# Fitting a helical minibinder to a Dyella host attachment protein

A lone cysteine, the only one in the target sequence, sits on a strand in the middle of this site, with arginines and glutamates scattered around it. The target is a host attachment protein from Dyella (possibly just one domain of it), and the binder is a 92-residue helical miniprotein.

Target: MTHSTWVLITDAARARLFEISAQDGMAEVACFSSPARRTVTPDHDFNDRLPRTQDSRSSHRHAIQPHTTVREKAEQQFARTVADELESGAERKQYDHLILVAPPRFLGVLREQLPETLSRRVVGEIQHDLVSASTQELNERLREAFPREFRHGPS

Starting binder: GLRALIREARRILRRSRRVARRFKNGDADPRELRRALKQLISMDFKLMEITADIVENADDDDPELWALADEMASLSEQMYLLAREMRDLLHQ

This is the structural model for those sequences.
């Protein structure tokens, strides 16, 4: 098996997934967004949305904070989606080590979704929202913080 | 414009599907697949950011804009599924 490290860089709205390998260094391998975009599938009918725009304008514009519970639920669902991708990669033996980069609150939400077996793969965390950081900046910060993951040696 | 971006996204999706098929048939190497994957993810991220911005900030009474957002969201889902497949091919 190859010894690969995955780096998840996420906040409550967006996630970027990178793989560190000897051949390619750090390469982006997936991205996700919170949460409504992942409910649109090829078999969803866009016509269901068009009638909603005519009706939703006057009936929904001033709804009382419907977003507090919806936002929390969307956050939990997004964390579940991200966790499922990490679990799938681990099951397929695509990485051995995991680095989590997220703001402190969402990092907590995410860690609640991770099973113990996956949590044991976590070799480091950065408690910061770096989703919008350039690949150059990410590479520099990650090499400084986790130099062993960029080297080929016994772990 | 958004229509030009959507046309570019469709081109990238088609190219990436071709690369994935050629790889399965032994007619492409892993570097070509990785390059296609990188392009696919880069476009998917752009689509997701623009769609999210429309959902958060746009006026509900602009049906053409919302139709474009729906189209971008659909492309993003197709790109996500293809990216997962390409990643699996690279690790088999």
């Amino acid at each position: 098996m190859t010894h690969s490290t995955w780096v998840l860089i996420t906040d409550a709205a967006r996630a970027r997934l990178f793989e560190i390998s000897a051949q390619d260094g750090m390469a982006e391998v997936a991205c996700f967004s919170s949460p409504a975009r992942r409910t649109v599938t090829p078999d969803h009918d866009f016509n269901d949305r068009l009638p909603r725009t005519q009706d939703s304008r006057s009936s929904h514009r001033h709804a009382i904070q419907p977003h507090t519970t919806v936002r929390e639920k969307a956050e939990q669902q997004f964390a579940r989606t991200v966790a499922d991708e990490l679990e799938s990669g681990a099951e397929r033996k695509q990485y051995d080590h995991l680095i989590l980069v997220a703001p402190p609150r969402f990092l907590g939400v995410l860690r609640e979704q991770l099973p113990e077996t996956l949590s044991r793969r976590v070799v480091g965390e950065i408690q910061h929202d770096l989703v919008s950081a350039s690949t150059q900046e990410l590479n520099e910060r990650l090499r400084e913080a986790f130099p062993r993951e960029f080297r080929h040696g016994p772990s | 414009g958004l229509r030009a971006l959507i046309r570019e996204a469709r081109r990238i999706l088609r190219r990436s599907r071709r690369v994935a098929r050629r790889f399965k048939n032994g007619d492409a190497d892993p570097r070509e697949l990785r390059r296609a994957l990188k392009q696919l993810i880069s476009m998917d991220f752009k689509l997701m950011e623009i769609t999210a911005d429309i959902v958060e900030n746009a006026d509900d009474d602009d049906p053409e804009l919302w139709a474009l957002a729906d189209e971008m969201a659909s492309l993003s889902e197709q790109m996500y599924l293809l990216a997962r497949e390409m990643r699996d091919l690279l690790h088999q």

All structures and outcomes here are computational predictions of the interface, with nothing measured. Each variant is built on the best design so far, the current lead, and compared with it.

## The loop between binder helices 2 and 3

When D61S is introduced into the starting design, predicted binding holds steady. Neither aspartate nor serine keeps a stable contact with the target from this loop position. The pose shifts and binder D88 stops packing against target R92, but the net effect is negligible and the swap is dropped.

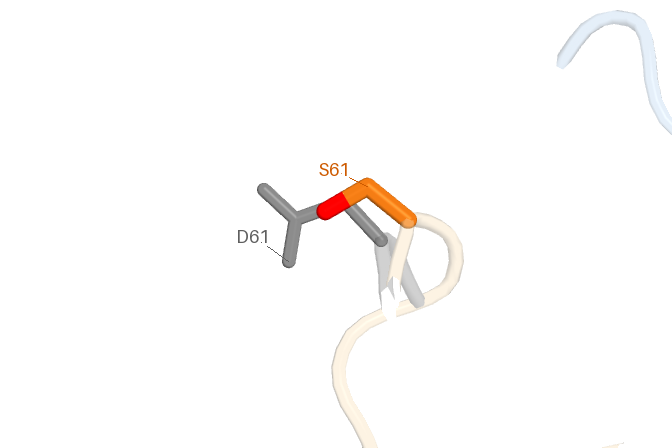
D61S, with the old binder overlaid on the new pose and no target residue near enough to draw; close-ups show old side chains in gray, new ones in orange and target residues in blue. Throughout, dashed lines are the polar contacts of just the one model drawn; the text goes by what most predictions agree on, which may be fewer bonds.

For D61W, the predicted outcome is a wash. Even tryptophan finds no lasting partner here. The pose moves again, this time breaking the salt bridge from binder E77 to target R38. Position 61 seems indifferent to side-chain size, and D61 stays.

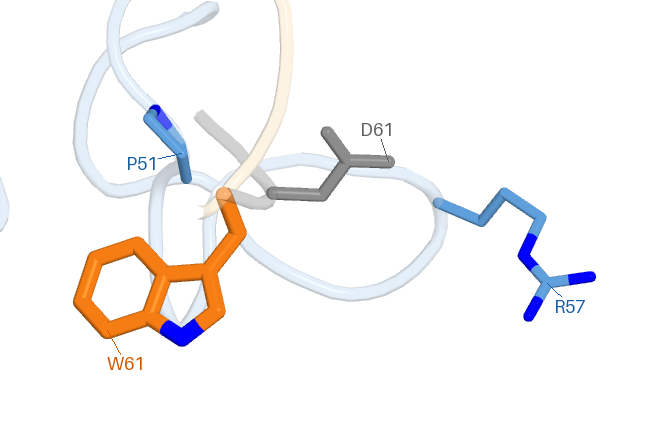
D61W with target P51 and R57.

## Binder helix 2 and the cysteine strand

The I41N variant is predicted to bind less strongly. Binder I41 lies across target E28, V29, A30 and C31, whereas with asparagine the complex cannot be placed reliably. A small polar amide is likely a poor substitute for a branched hydrocarbon against this largely nonpolar stretch, so I41 stays.

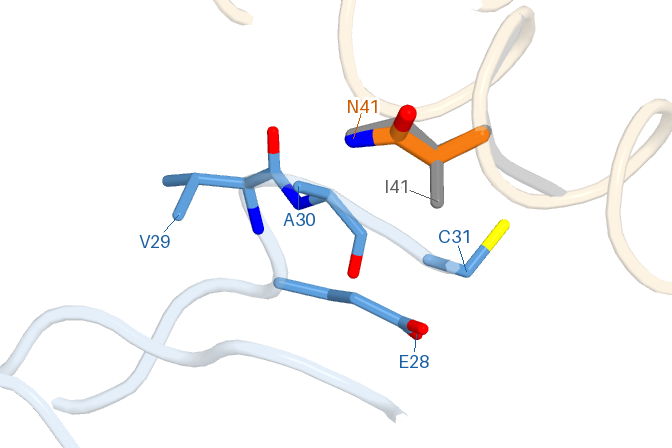
I41N, overlaid on the earlier design's pose, with target E28, V29, A30 and C31.

In the modelled complex, D44N binds far more favorably than the current lead. Binder D44 only packs against target C31, while asparagine keeps that contact and adds a hydrogen bond to the C31 backbone. An amide can donate a hydrogen bond where a charged carboxylate cannot, and it costs less to bury, which plausibly explains the gain. The pose also shifts, taking binder F45 off C31 and breaking the bridge from binder E77 to target R38. This variant becomes the lead.

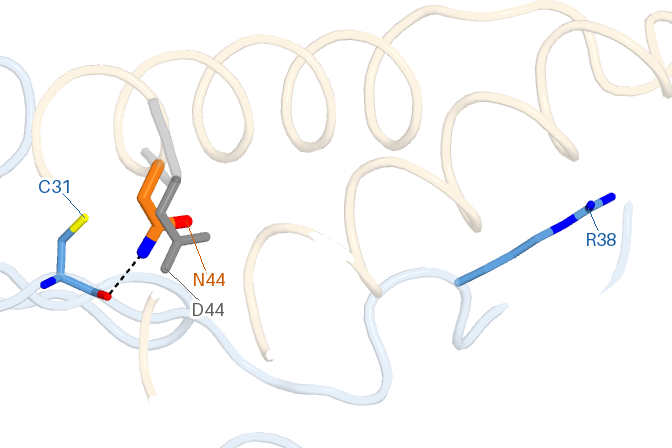
D44N with target C31 and R38.

In silico, the affinity of I41W falls far below the current lead's. Isoleucine now rests on target E28, V29 and A30, and tryptophan leaves no dependable pose. Together with I41N, this suggests that the spot needs a nonpolar side chain of limited size. I41 is kept.

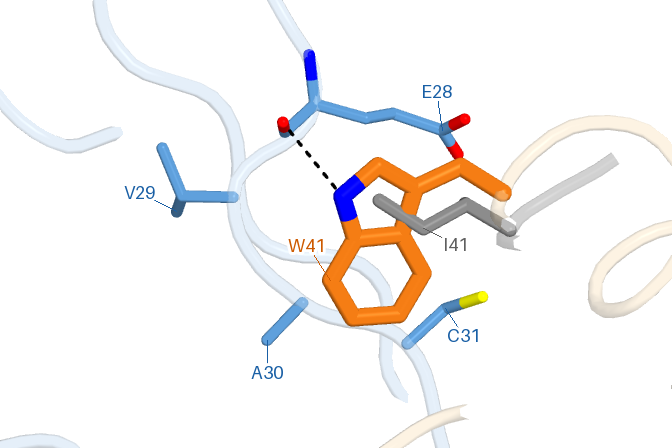
I41W with target E28, V29, A30 and C31.

Carrying M48Q/E49K, the binder is expected to attach far less firmly. Binder M48 spreads over target R14, C31, F32 and S33, while E49 only grazes R14 and S132. The double variant has no trustworthy pose. Glutamine may spoil the methionine's packing, and lysine may be repelled by R14, but the two effects cannot be separated. Both swaps are dropped.

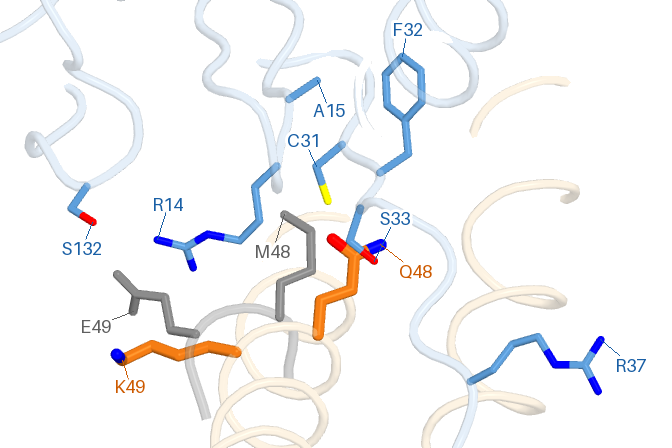
M48Q/E49K with target R14, A15, C31, F32, S33, R37 and S132.

When R34Q goes into the current lead, computed binding is essentially unchanged. Binder R34 forms a salt bridge with target D24, and glutamine holds no regular contact. Elsewhere, binder W66 gains packing on target V40, while binder I41 and R87 lose it on target A30 and W6, respectively. The D24 bridge looks dispensable, though with nothing gained, R34 stays.

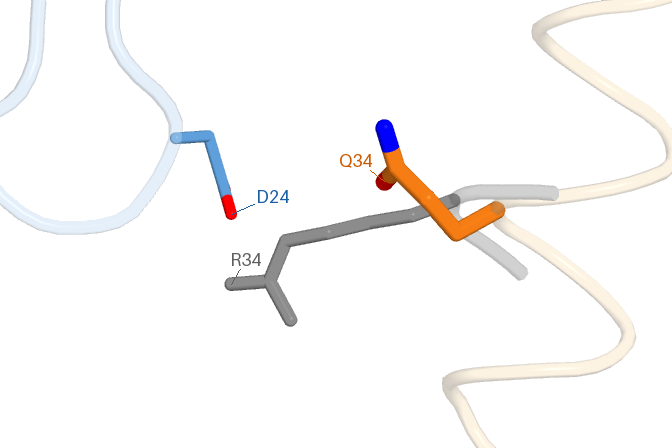
R34Q with target D24.

## Binder helix 3 and its neighbors, facing F32, R38 and E85

The predicted outcome for D60L/Y80K is a loss. In the binder's loop, D60 packs against target H44, a contact that leucine does not keep. On helix 3, Y80 packs against target F32 and E85 and hydrogen-bonds to E85, whereas lysine merely brushes C31. Despite its charge, it forms no salt bridge with E85. Either swap could be responsible, and neither is kept.

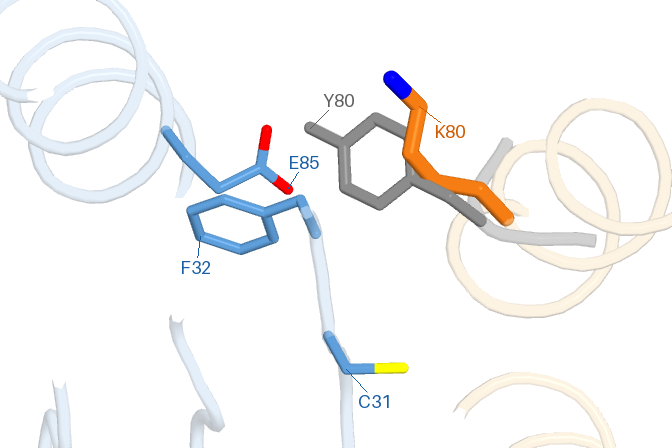
The Y80K swap with target C31, F32 and E85.

The A52E/Y80H variant is expected to bind more strongly. On binder helix 2, A52 hardly reaches target R37, and the glutamate makes only light contact with target A13 and R14. Histidine at 80 preserves the packing on target F32 and the hydrogen bond to E85, while binder F45 loses target V131.

These contacts do not clearly explain the gain. An acid near two target arginines may help, as may a smaller ring at 80, but neither swap is tested alone. Both go into the new lead.

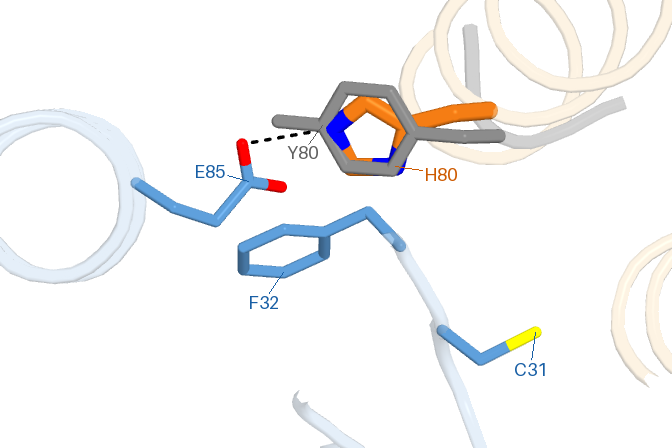
The Y80H swap with target C31, F32 and E85.

Modelled with the target, W66E binds about as favorably as the current lead. Binder W66 packs against target R38 in this lead, and glutamate packs against V40 instead. Trading a large ring for an acid makes so little difference that the position appears tolerant. W66 remains.

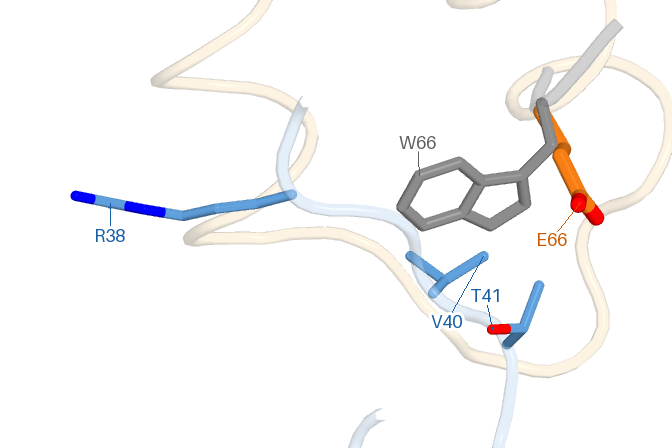
W66E with target R38, V40 and T41.

In silico, affinity declines with H80Q. Glutamine still touches target F32 and also reaches C31, but the histidine's hydrogen bond to target E85 is gone. Regaining the contacts from binder R34 to target D24 and from binder F45 to target V131 does not compensate. This single swap suggests that the E85 bond, the flat ring or both matter, and H80 stays.

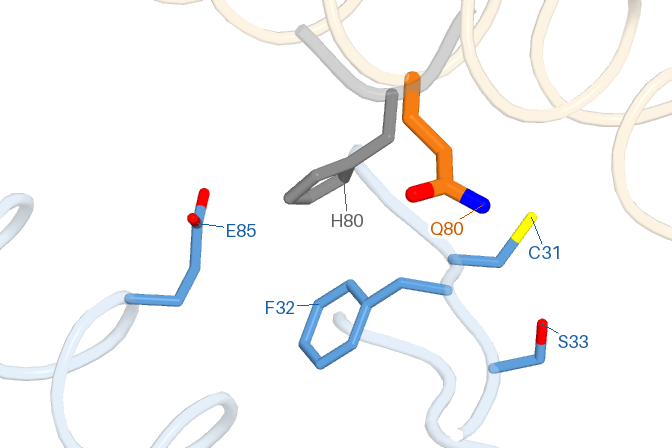
H80Q with target C31, F32, S33 and E85.

With E77H, the binder is predicted to attach more firmly. Binder E77 has no stable partner in the current lead, while histidine both packs against target R38 and hydrogen-bonds to it. Rings often lie well against arginine's flat guanidinium group, which may be why histidine beats an opposite charge that goes unused.

Binder V55 also gains packing on target V40, and binder D70 gains hydrogen bonds to target T41 and the V40 backbone, though binder M48 loses target S33. Some of the benefit may therefore come from better seating along that target loop. E77H is carried forward.

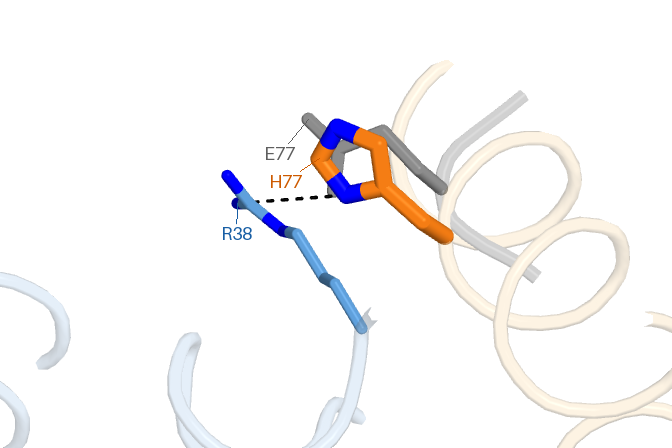
E77H with target R38.

## The far end of helix 3 and the positions leading up to it

When D88N is added to the current lead, predicted binding improves. Binder D88 packs against target R92, forms a salt bridge with it and hydrogen-bonds to target Q94. Asparagine keeps the packing and the hydrogen bond but gives up the bridge, so the contacts alone do not account for the result. One possibility is that the bridge never repays the cost of stripping water from the carboxylate. N88 joins the lead.

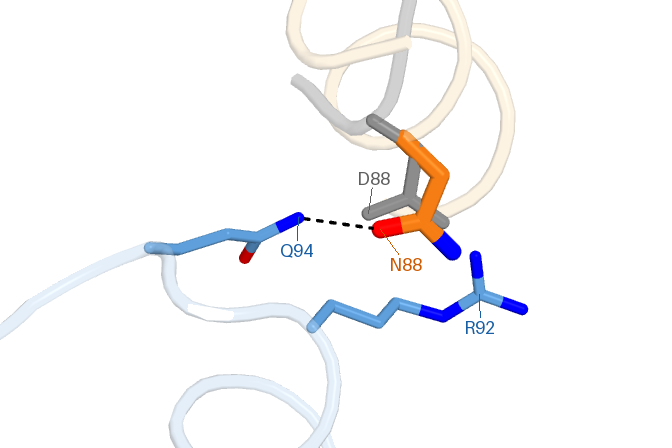
D88N with target R92 and Q94.

For H77Q/H80F, the computed outcome is a loss. Glutamine at binder position 77 gives up the packing on target R38. Phenylalanine at 80 packs against target F32 and E85 but cannot form the hydrogen bond. Binder T51 and W66 also lose target V40, and binder V55 loses target R37, although binder M48 regains S33. The result fits a need for a polar ring at 80, but the change at 77 could explain it too. Both histidines stay.

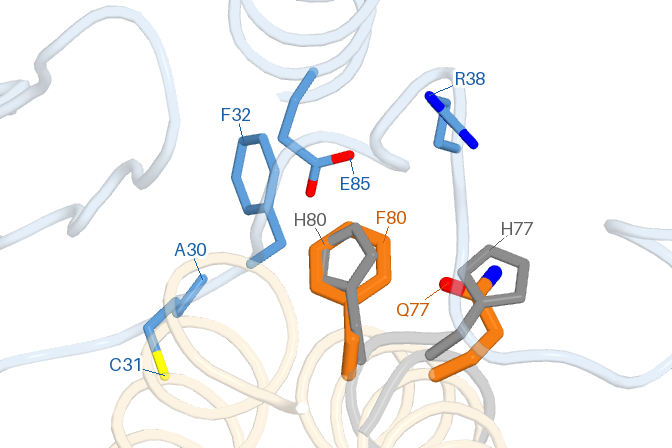
H77Q/H80F with target A30, C31, F32, R38 and E85.

The R84Y variant is predicted to bind about as strongly as the current lead. Binder R84 forms a salt bridge with target E85, whereas tyrosine packs against target E85 and S88 and hydrogen-bonds to S88. The two arrangements seem to be worth about the same, and R84 is retained.

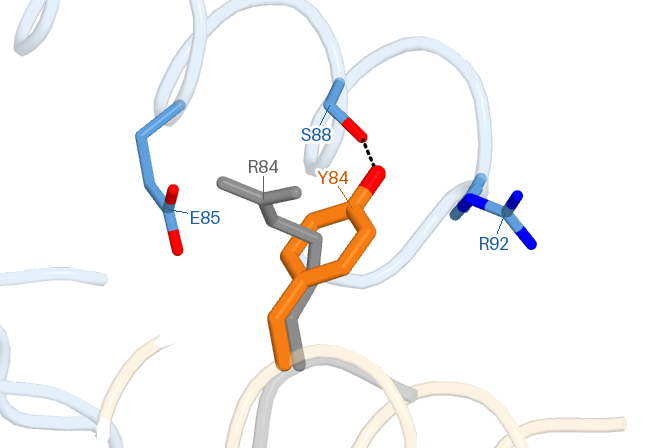
R84Y with target E85, S88 and R92.

## What this target wants from a binder

The best design overall is D44N/A52E/E77H/Y80H/D88N. It is predicted to bind far better than the starting design, with a confidently modelled interface.

Final binder: GLRALIREARRILRRSRRVARRFKNGDADPRELRRALKQLISMNFKLMEITEDIVENADDDDPELWALADEMASLSHQMHLLAREMRNLLHQ

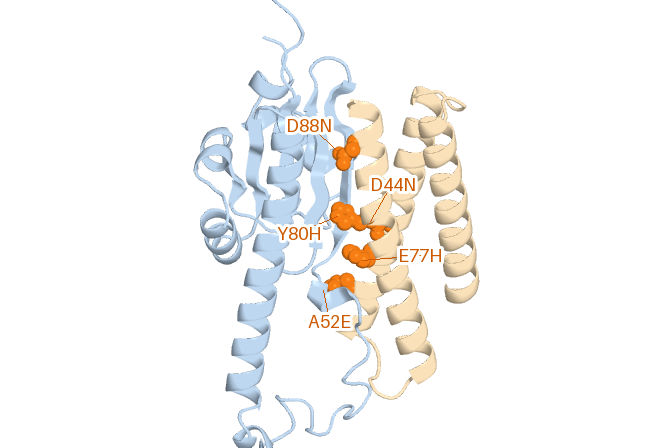
The whole final complex, with the target in pale blue, the binder in pale orange and side chains that differ from the start as orange spheres.

Along the target's cysteine strand, the predictions favor a medium-sized nonpolar residue at binder position 41 and, above all, a neutral amide at 44 that bonds to the C31 backbone. Binder F45 and M48 add packing beside them, and M48 and E49 are best left alone, since changing them together is very costly in the models.

On helix 3, the predictions favor histidine at 77 against target R38, a hydrogen-bonding ring at 80 between target F32 and E85, and asparagine at 88 beside target R92 and Q94. Binder E52 ends up in a salt bridge with target R37, though its own contribution is untested. Binder positions 34, 61, 66 and 84 tolerate the swaps tried.

The models argue against a small polar or very bulky residue at 41, and against side chains at 80 that lose the hydrogen bond to E85. They also warn against assuming that this arginine-rich site always wants acids: at binder positions 44, 77 and 88, replacing a carboxylate with an amide or a histidine improves predicted binding.